Substitutions in a minibinder against a Myxococcota peptidase C-terminal domain protein

The target is a peptidase C-terminal archaeal/bacterial domain-containing protein from Myxococcota.

Target sequence: MLAAIVLVLAGCGTSTAAPDAGIAAPPRAAEFRSPRVDTMLESASRVIRTRGFTADGDATRGFLLEQATEVRSTSMRTGSCYVALGVGSSAMRELDLRVFDGDGAEVARDAEQGPIAALRFCPAQNGTYFVAVRASAGSGLYATRTFRGPTGIAFRVDDVLRAVAPAVAPTERDPG

Starting binder sequence: QTPAEFRAQSRYIFEALAASGKVDVKAWDVEDGRLVLYDSANKRFVLSQEVVDDLVEQIRLAE

Co-folded model of the target and the binder:
Amino acid sequence: MLAAIVLVLAGCGTSTAAPDAGIAAPPRAAEFRSPRVDTMLESASRVIRTRGFTADGDATRGFLLEQATEVRSTSMRTGSCYVALGVGSSAMRELDLRVFDGDGAEVARDAEQGPIAALRFCPAQNGTYFVAVRASAGSGLYATRTFRGPTGIAFRVDDVLRAVAPAVAPTERDPG
Amino acid sequence: QTPAEFRAQSRYIFEALAASGKVDVKAWDVEDGRLVLYDSANKRFVLSQEVVDDLVEQIRLAE
């Protein structure tokens, strides 16, 4: 009575090896650490700290596709001023920062071109604020960090930019 | 690097990005020797080789 052996229908034994052969386990979630991005972040951070600001939380790292935005919330208080810093890898040609309040109104944005952005913001209200980073041109790895300091500290974005990007500045000068 | 090696590397990049939870990617392909990513809205992104090289180096070194 085994003349109708469906051993040919035992093909399930061979097909099961193909469906998931590509992945045994997913890669661990990486922090997207980059020595070059971390060096840029530290160089800019050192200028900000020298002005009297203190890091306010840890750096955020990731990868942005072109035109993508990542938003992080941060608590801010009146009586302090904050600096938001963003740096992008060489593949990211333009990175932009904006800050929004709890009502969704933009309260600060950077004005700089290129892969490095910094802004200073002194909140008029305690609350949760949102720091948005956008890859406005080019995709790439990035890092962001926020700093806090007292009011009245002079802060010049150009000092941060010079610390990080020594490249093509010589073609342009302000003679006076 | 062979086409098969590039495809394996591209799959690895996609899976690392997806596993991060920080990048909106849902699918990938290789077209004309380039890694192509799709987001949740089916928007298509063709990655330059410079971006691919950055991701490979940085993802591996993050371990």

All structures and binding changes here are computer predictions, not lab measurements.

The first design makes E50I and L55M in the binder's second helix, where E50 hydrogen bonds to target S90 and touches A91, and L55 rests against target F63. Predicted affinity falls sharply relative to the parent (the best design so far, here the starting one). The binder can no longer be placed reliably. Losing the hydrogen bond or disturbing the F63 contact could each be responsible.

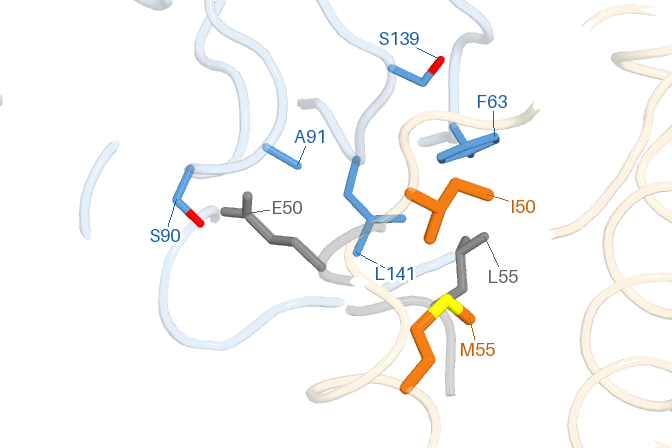
E50I and L55M overlaid on the parent's pose near target F63, S90 and A91, with old side chains gray, new ones orange and target residues blue. Each close-up shows one of several predicted models, with close polar atoms joined by dashes; the text goes by what most predictions agree on, which may be fewer bonds.

L17V shortens a first-helix side chain that lies against target F32 and F63. This is predicted to strengthen binding greatly, and the design becomes the parent. Valine only grazes those rings and target A30, while binder V23 and L55 now reach F32, and binder Q58 leaves target S34 and L141. The smaller residue probably lets its neighbors close in around F32.

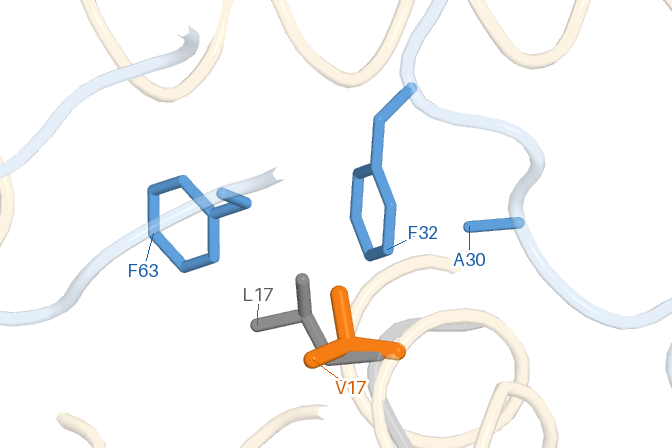
L17V with target A30, F32 and F63.

S20Y replaces a first-helix serine that touches target F32. The substitution is predicted to be strongly deleterious. The tyrosine lies against target P27 instead, the binder moves, and the backbone hydrogen bond between binder A16 and target A30 disappears, as does binder A19's contact with target A29. There seems to be too little room for a ring beside F32.

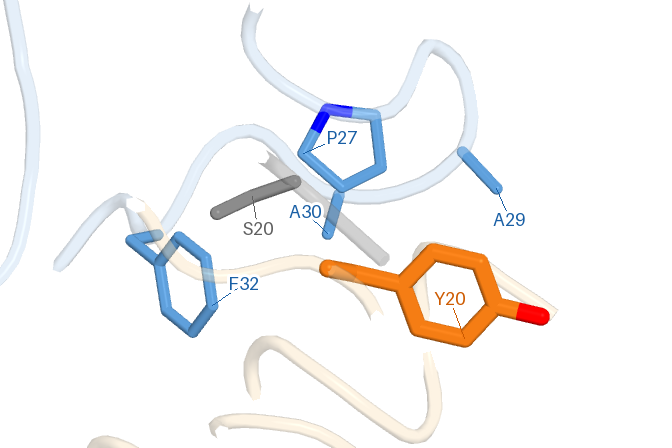
S20Y with target P27, A29, A30 and F32.

In the second helix, Q58 hydrogen bonds to the backbone of target E31 and F32 and leans on F32 and R33. Q58I is predicted to be neutral, so the parent stays. Isoleucine cannot make those bonds but touches target F32, R33, S34 and L141, so nonpolar contact may make up the difference.

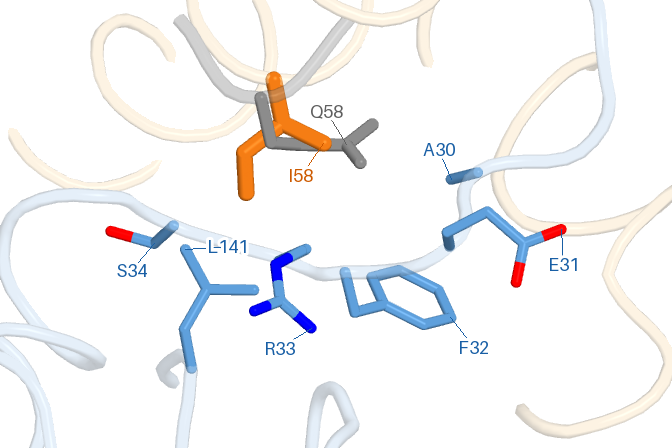
Q58I with target E31, F32, R33, S34 and L141.

V25E puts a charge on a binder loop residue that only brushes target L65. Predicted affinity falls. The glutamate finds no lasting partner, and binder V23 loses target F32 while binder L55 trades target F63 for L141. A carboxylate at the edge of this hydrophobic patch may unsettle the packing nearby.

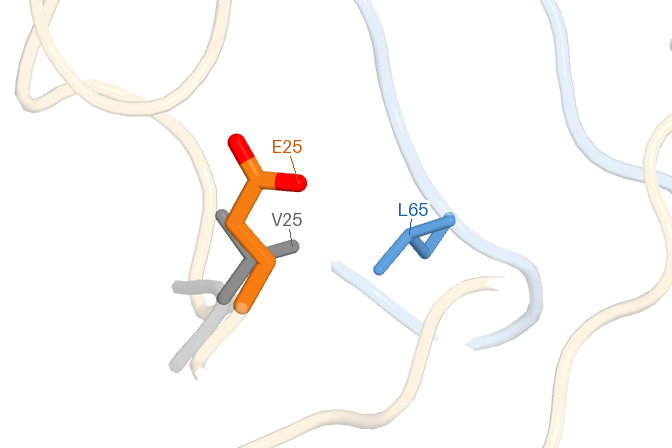
V25E with target L65.

K43E reverses the charge of a residue in the binder's third strand that hydrogen bonds to target Q67. It is predicted to weaken binding. The glutamate makes no consistent contact with the target. Besides losing the bond, it brings negative charge near target E66, which may be unfavorable.

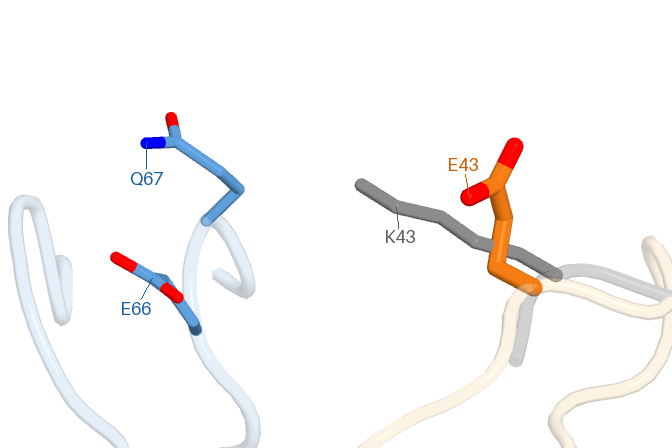
K43E with target E66 and Q67.

R11A trims a first-helix arginine that has no persistent target contact in the current parent. The change is predicted to be deleterious. Alanine makes no such contact either, and binder L55 and E57 pick up target L141 and P35, so the contacts do not explain the decline.

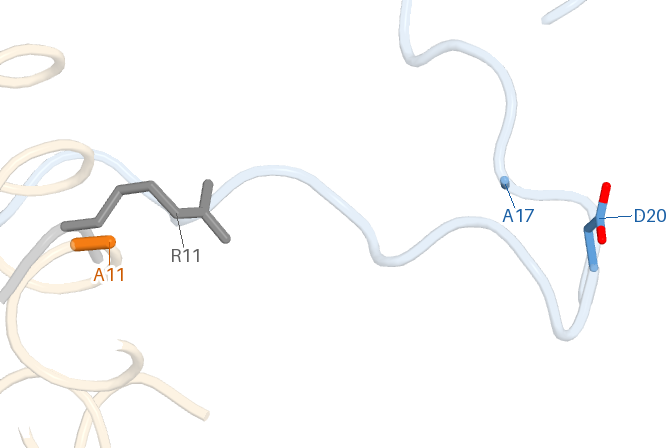
R11A with target A17 and D20.

S20D returns to the serine beside target F32, this time with a short acidic side chain. Predicted affinity drops steeply. Aspartate still touches F32, but the A16 backbone bond to target A30 and the A19 contact with target A29 are lost again, along with binder Q58's bond to the F32 backbone. Together with S20Y, this suggests a snug site that tolerates neither bulk nor charge.

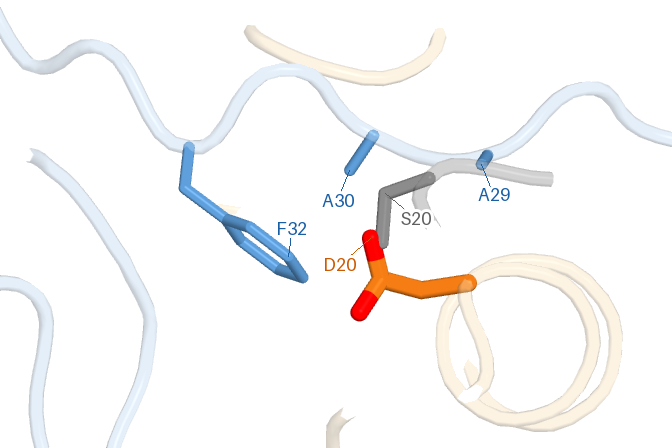
S20D with target A29, A30 and F32.

E15Y and L47H alter a first-helix glutamate resting on target P27 and a loop leucine resting on target F63. The pair is predicted to weaken binding severely, and no dependable complex emerges. A polar histidine is plausibly a poor replacement against F63, but its effect cannot be separated from the tyrosine's.

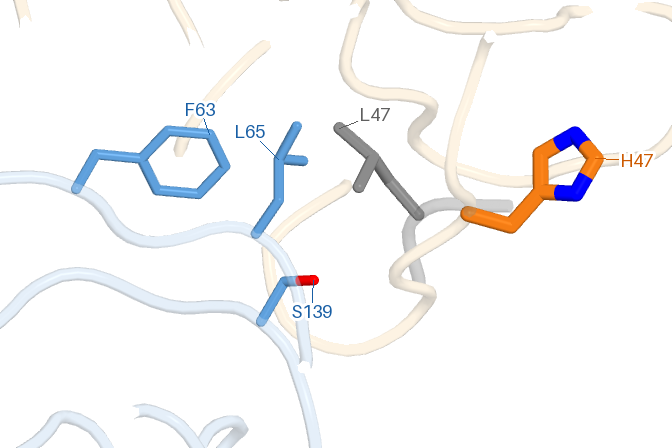
L47H overlaid on the parent's pose near target F63, L65 and S139.

F14V shrinks a first-helix residue that does not consistently touch the target. Predicted affinity goes down. Valine also stays clear of the target, and binder V23 loses target F32. The phenylalanine may support the binder's own fold, though the contacts alone cannot show that.

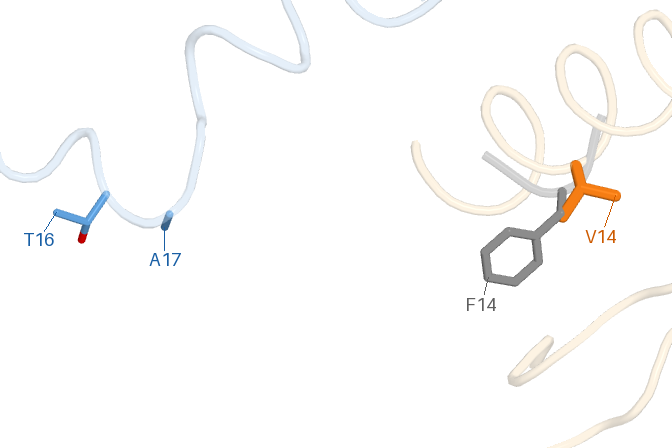
F14V with target T16 and A17.

V23M lengthens a binder loop residue nestled among target F32, F63 and L65. It is predicted to be highly deleterious, leaving the binder's position uncertain. Methionine is also hydrophobic, so the likely problem is shape, with the compact, branched valine fitting where a longer chain does not.

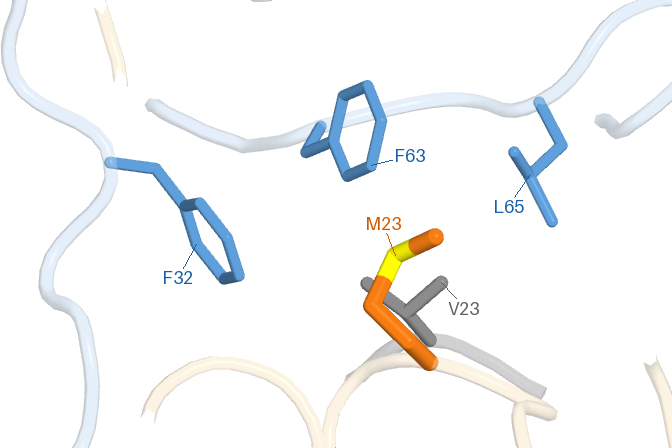
V23M with target F32, F63 and L65.

K22R changes the adjacent loop residue, a lysine in marginal contact with target E70. Predicted affinity rises, and this design becomes the parent. Arginine forms a salt bridge with E70 and a hydrogen bond to the backbone of target R61, and its broad guanidinium group probably serves both partners better than lysine's amine can. Elsewhere, binder L55 and E57 gain target L141 and P35, while binder V23 loses target F32.

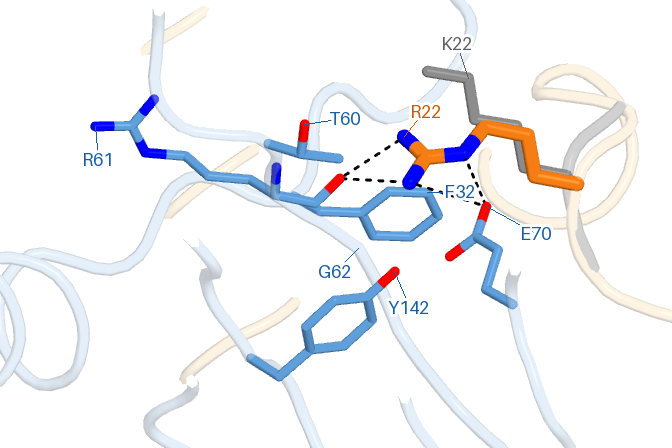
K22R with target T60, R61, G62 and E70.

E50K and Q58H both sit in the second helix. In this parent, E50 forms a salt bridge with target R36 and hydrogen bonds to S90, while Q58 touches target A30, F32 and R33 and bonds to the E31 and F32 backbone. Predicted affinity falls a long way. The binder settles differently and loses A16's backbone bond to target A30. Lysine touches only target A91, and histidine moves along to target R33 through R36 and L141. Reversing the charge near R36 is a reasonable suspect, but neither substitution is tested alone.

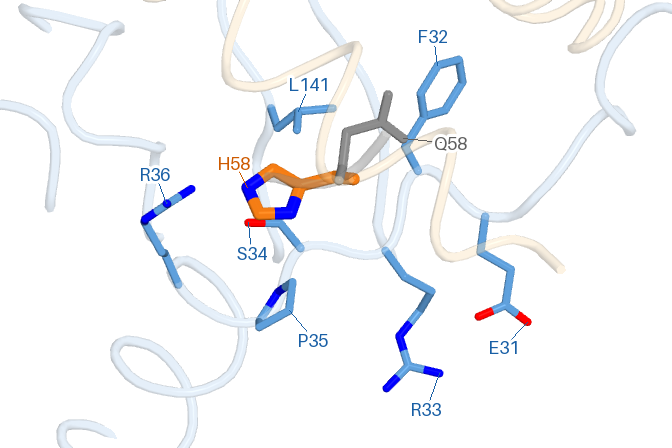
Q58H with target F32, R33, S34, P35, R36 and L141.

A19Y enlarges a first-helix alanine lying against target A29, and R22L replaces the arginine that engages target E70 and the R61 backbone. Together they are predicted to be very deleterious, and the model gives no trustworthy arrangement. Leucine cannot make either polar interaction, and tyrosine may crowd the target loop, so either could contribute.

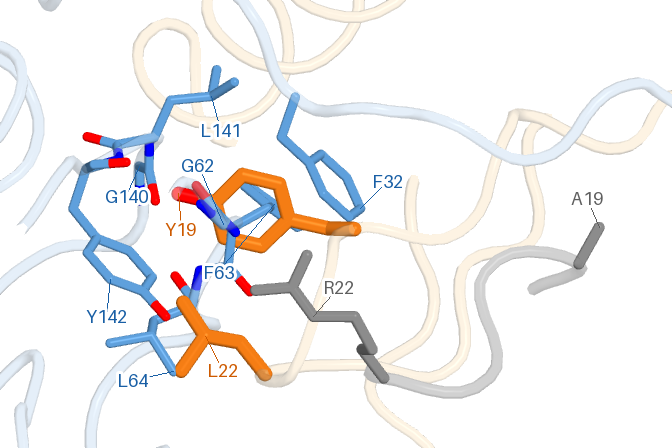
R22L and A19Y overlaid on the parent's pose near target F32, G62, F63 and Y142.

D24S removes a charge from a binder loop residue that just skims target L65. This is predicted to weaken binding. Serine skims L65 too, and binder L37 gains target F63, so the contacts offer no clear reason. Aspartate may help hold the shape of the loop carrying R22 and V23.

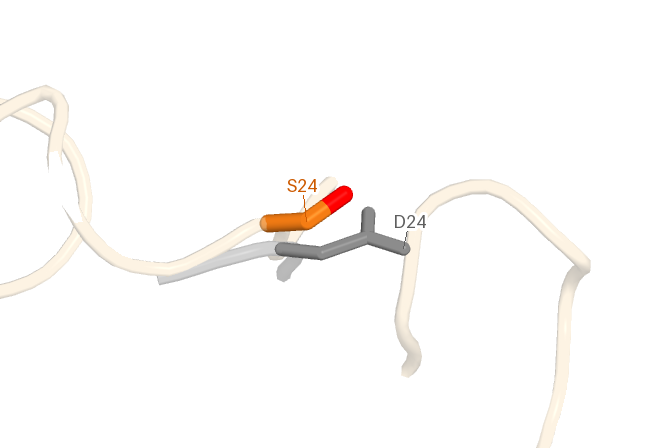
D24S, with no target residue close enough to be drawn.

K43Q and Q58M replace the lysine, now only lightly touching target E66 and Q67, and the glutamine that bonds to the target E31 and F32 backbone. The combination is predicted to be neutral and is not kept. Q43 has no stable target contact, and M58 touches F32. Binder Y12 and A16 gain target P27, possibly offsetting lost contacts with target A29, A30 and L141. Glutamine may be easier to accept at 43 than glutamate, although M58 could mask a cost.

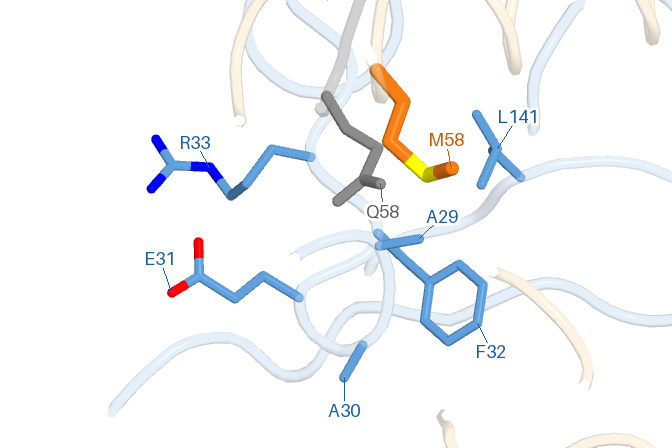
Q58M with target A30, E31, F32 and R33.

R22E and V23Q change both the arginine paired with target E70 and the valine against target F63 and L65. Predicted affinity plunges, and no credible binding position is found. An acid facing E70 and a polar amide on a hydrophobic patch both look unfavorable, but their shares are unknown.

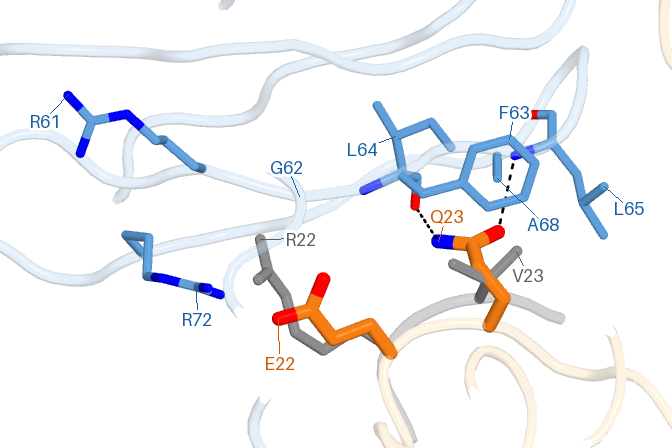
R22E and V23Q with target R61, F63, L65 and R72.

L35M alters a residue in the binder's second strand that makes no regular target contact. Predicted affinity is essentially unchanged, and the parent stays. Methionine also sits off the interface, and binder L37 takes over from L47 against target F63. A similar hydrophobic side chain appears acceptable here.

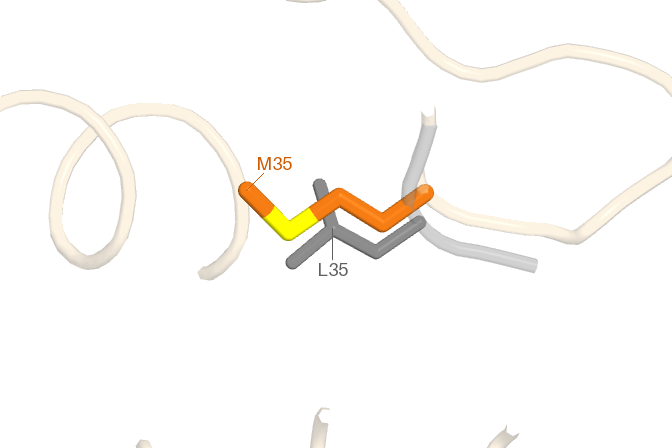
L35M, with no target residue near enough to be shown.

V51A and Q58A shorten two second-helix residues, the valine against target F63 and the glutamine that lies along target A30, F32 and R33 and bonds to the E31 and F32 backbone. The pair is predicted to be beneficial and is kept. A51 lightly touches target A91 and S139, and A58 rests on F32. The binder repositions, with D54 gaining a hydrogen bond to target S89, Y12 reaching target P27 and L55 leaving target L141. Smaller side chains may let the helix seat better, though neither substitution can take the credit alone.

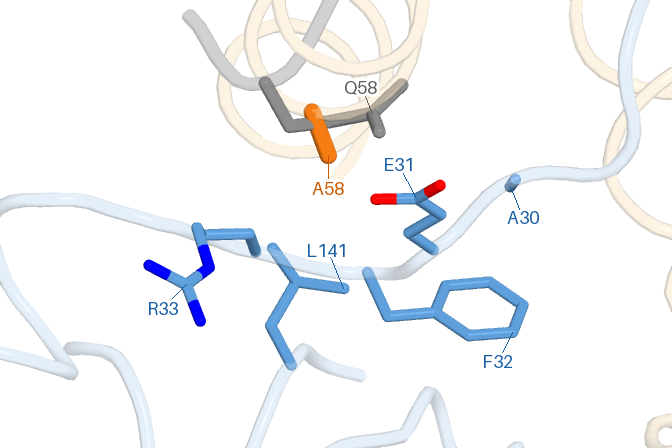
Q58A with target A30, E31, F32, R33 and L141.

That design is the best overall, carrying L17V, K22R, V51A and Q58A. Its interface is modelled with confidence, and it is predicted to bind much more strongly than the starting design.

Final binder sequence: QTPAEFRAQSRYIFEAVAASGRVDVKAWDVEDGRLVLYDSANKRFVLSQEAVDDLVEAIRLAE

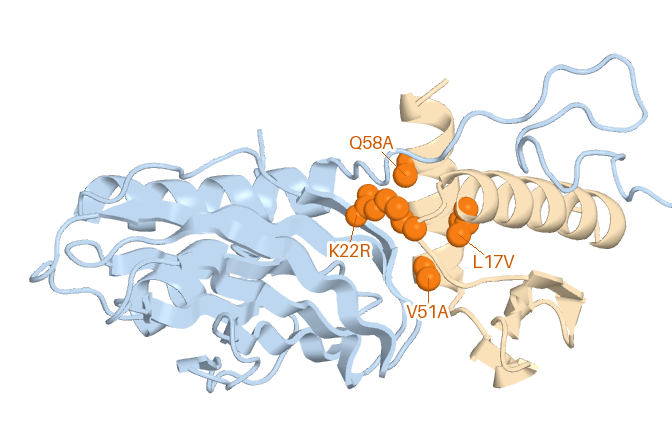
The final complex, with the target pale blue, the binder pale orange and the side chains that differ from the start as orange spheres.

For this target, the predictions favor closely fitted nonpolar contact with F32, F63 and L65, supplied by binder V23, F45, L47, L55 and A58. Extra size is not rewarded. Valine does better than leucine at binder position 17 and better than methionine at 23, and alanines at 51 and 58 are favored as a pair. Position 58 also accepts isoleucine, so its side-chain hydrogen bonds appear dispensable. Along the target loop from P27 to F32, the favored arrangement has small residues at binder 16, 19 and 20, with the backbone bond from A16 to target A30 intact.

Around that center, the predictions favor arginine at binder 22 for target E70 and the R61 backbone, and the best design has D54 bonding to target S89. Glutamate at 50 is worth retaining, though it was only changed in pairs. They disfavor bulk or negative charge at 20, glutamate at 25 or 43, and trimming R11, F14 or D24, which seem to matter despite little direct contact with the target.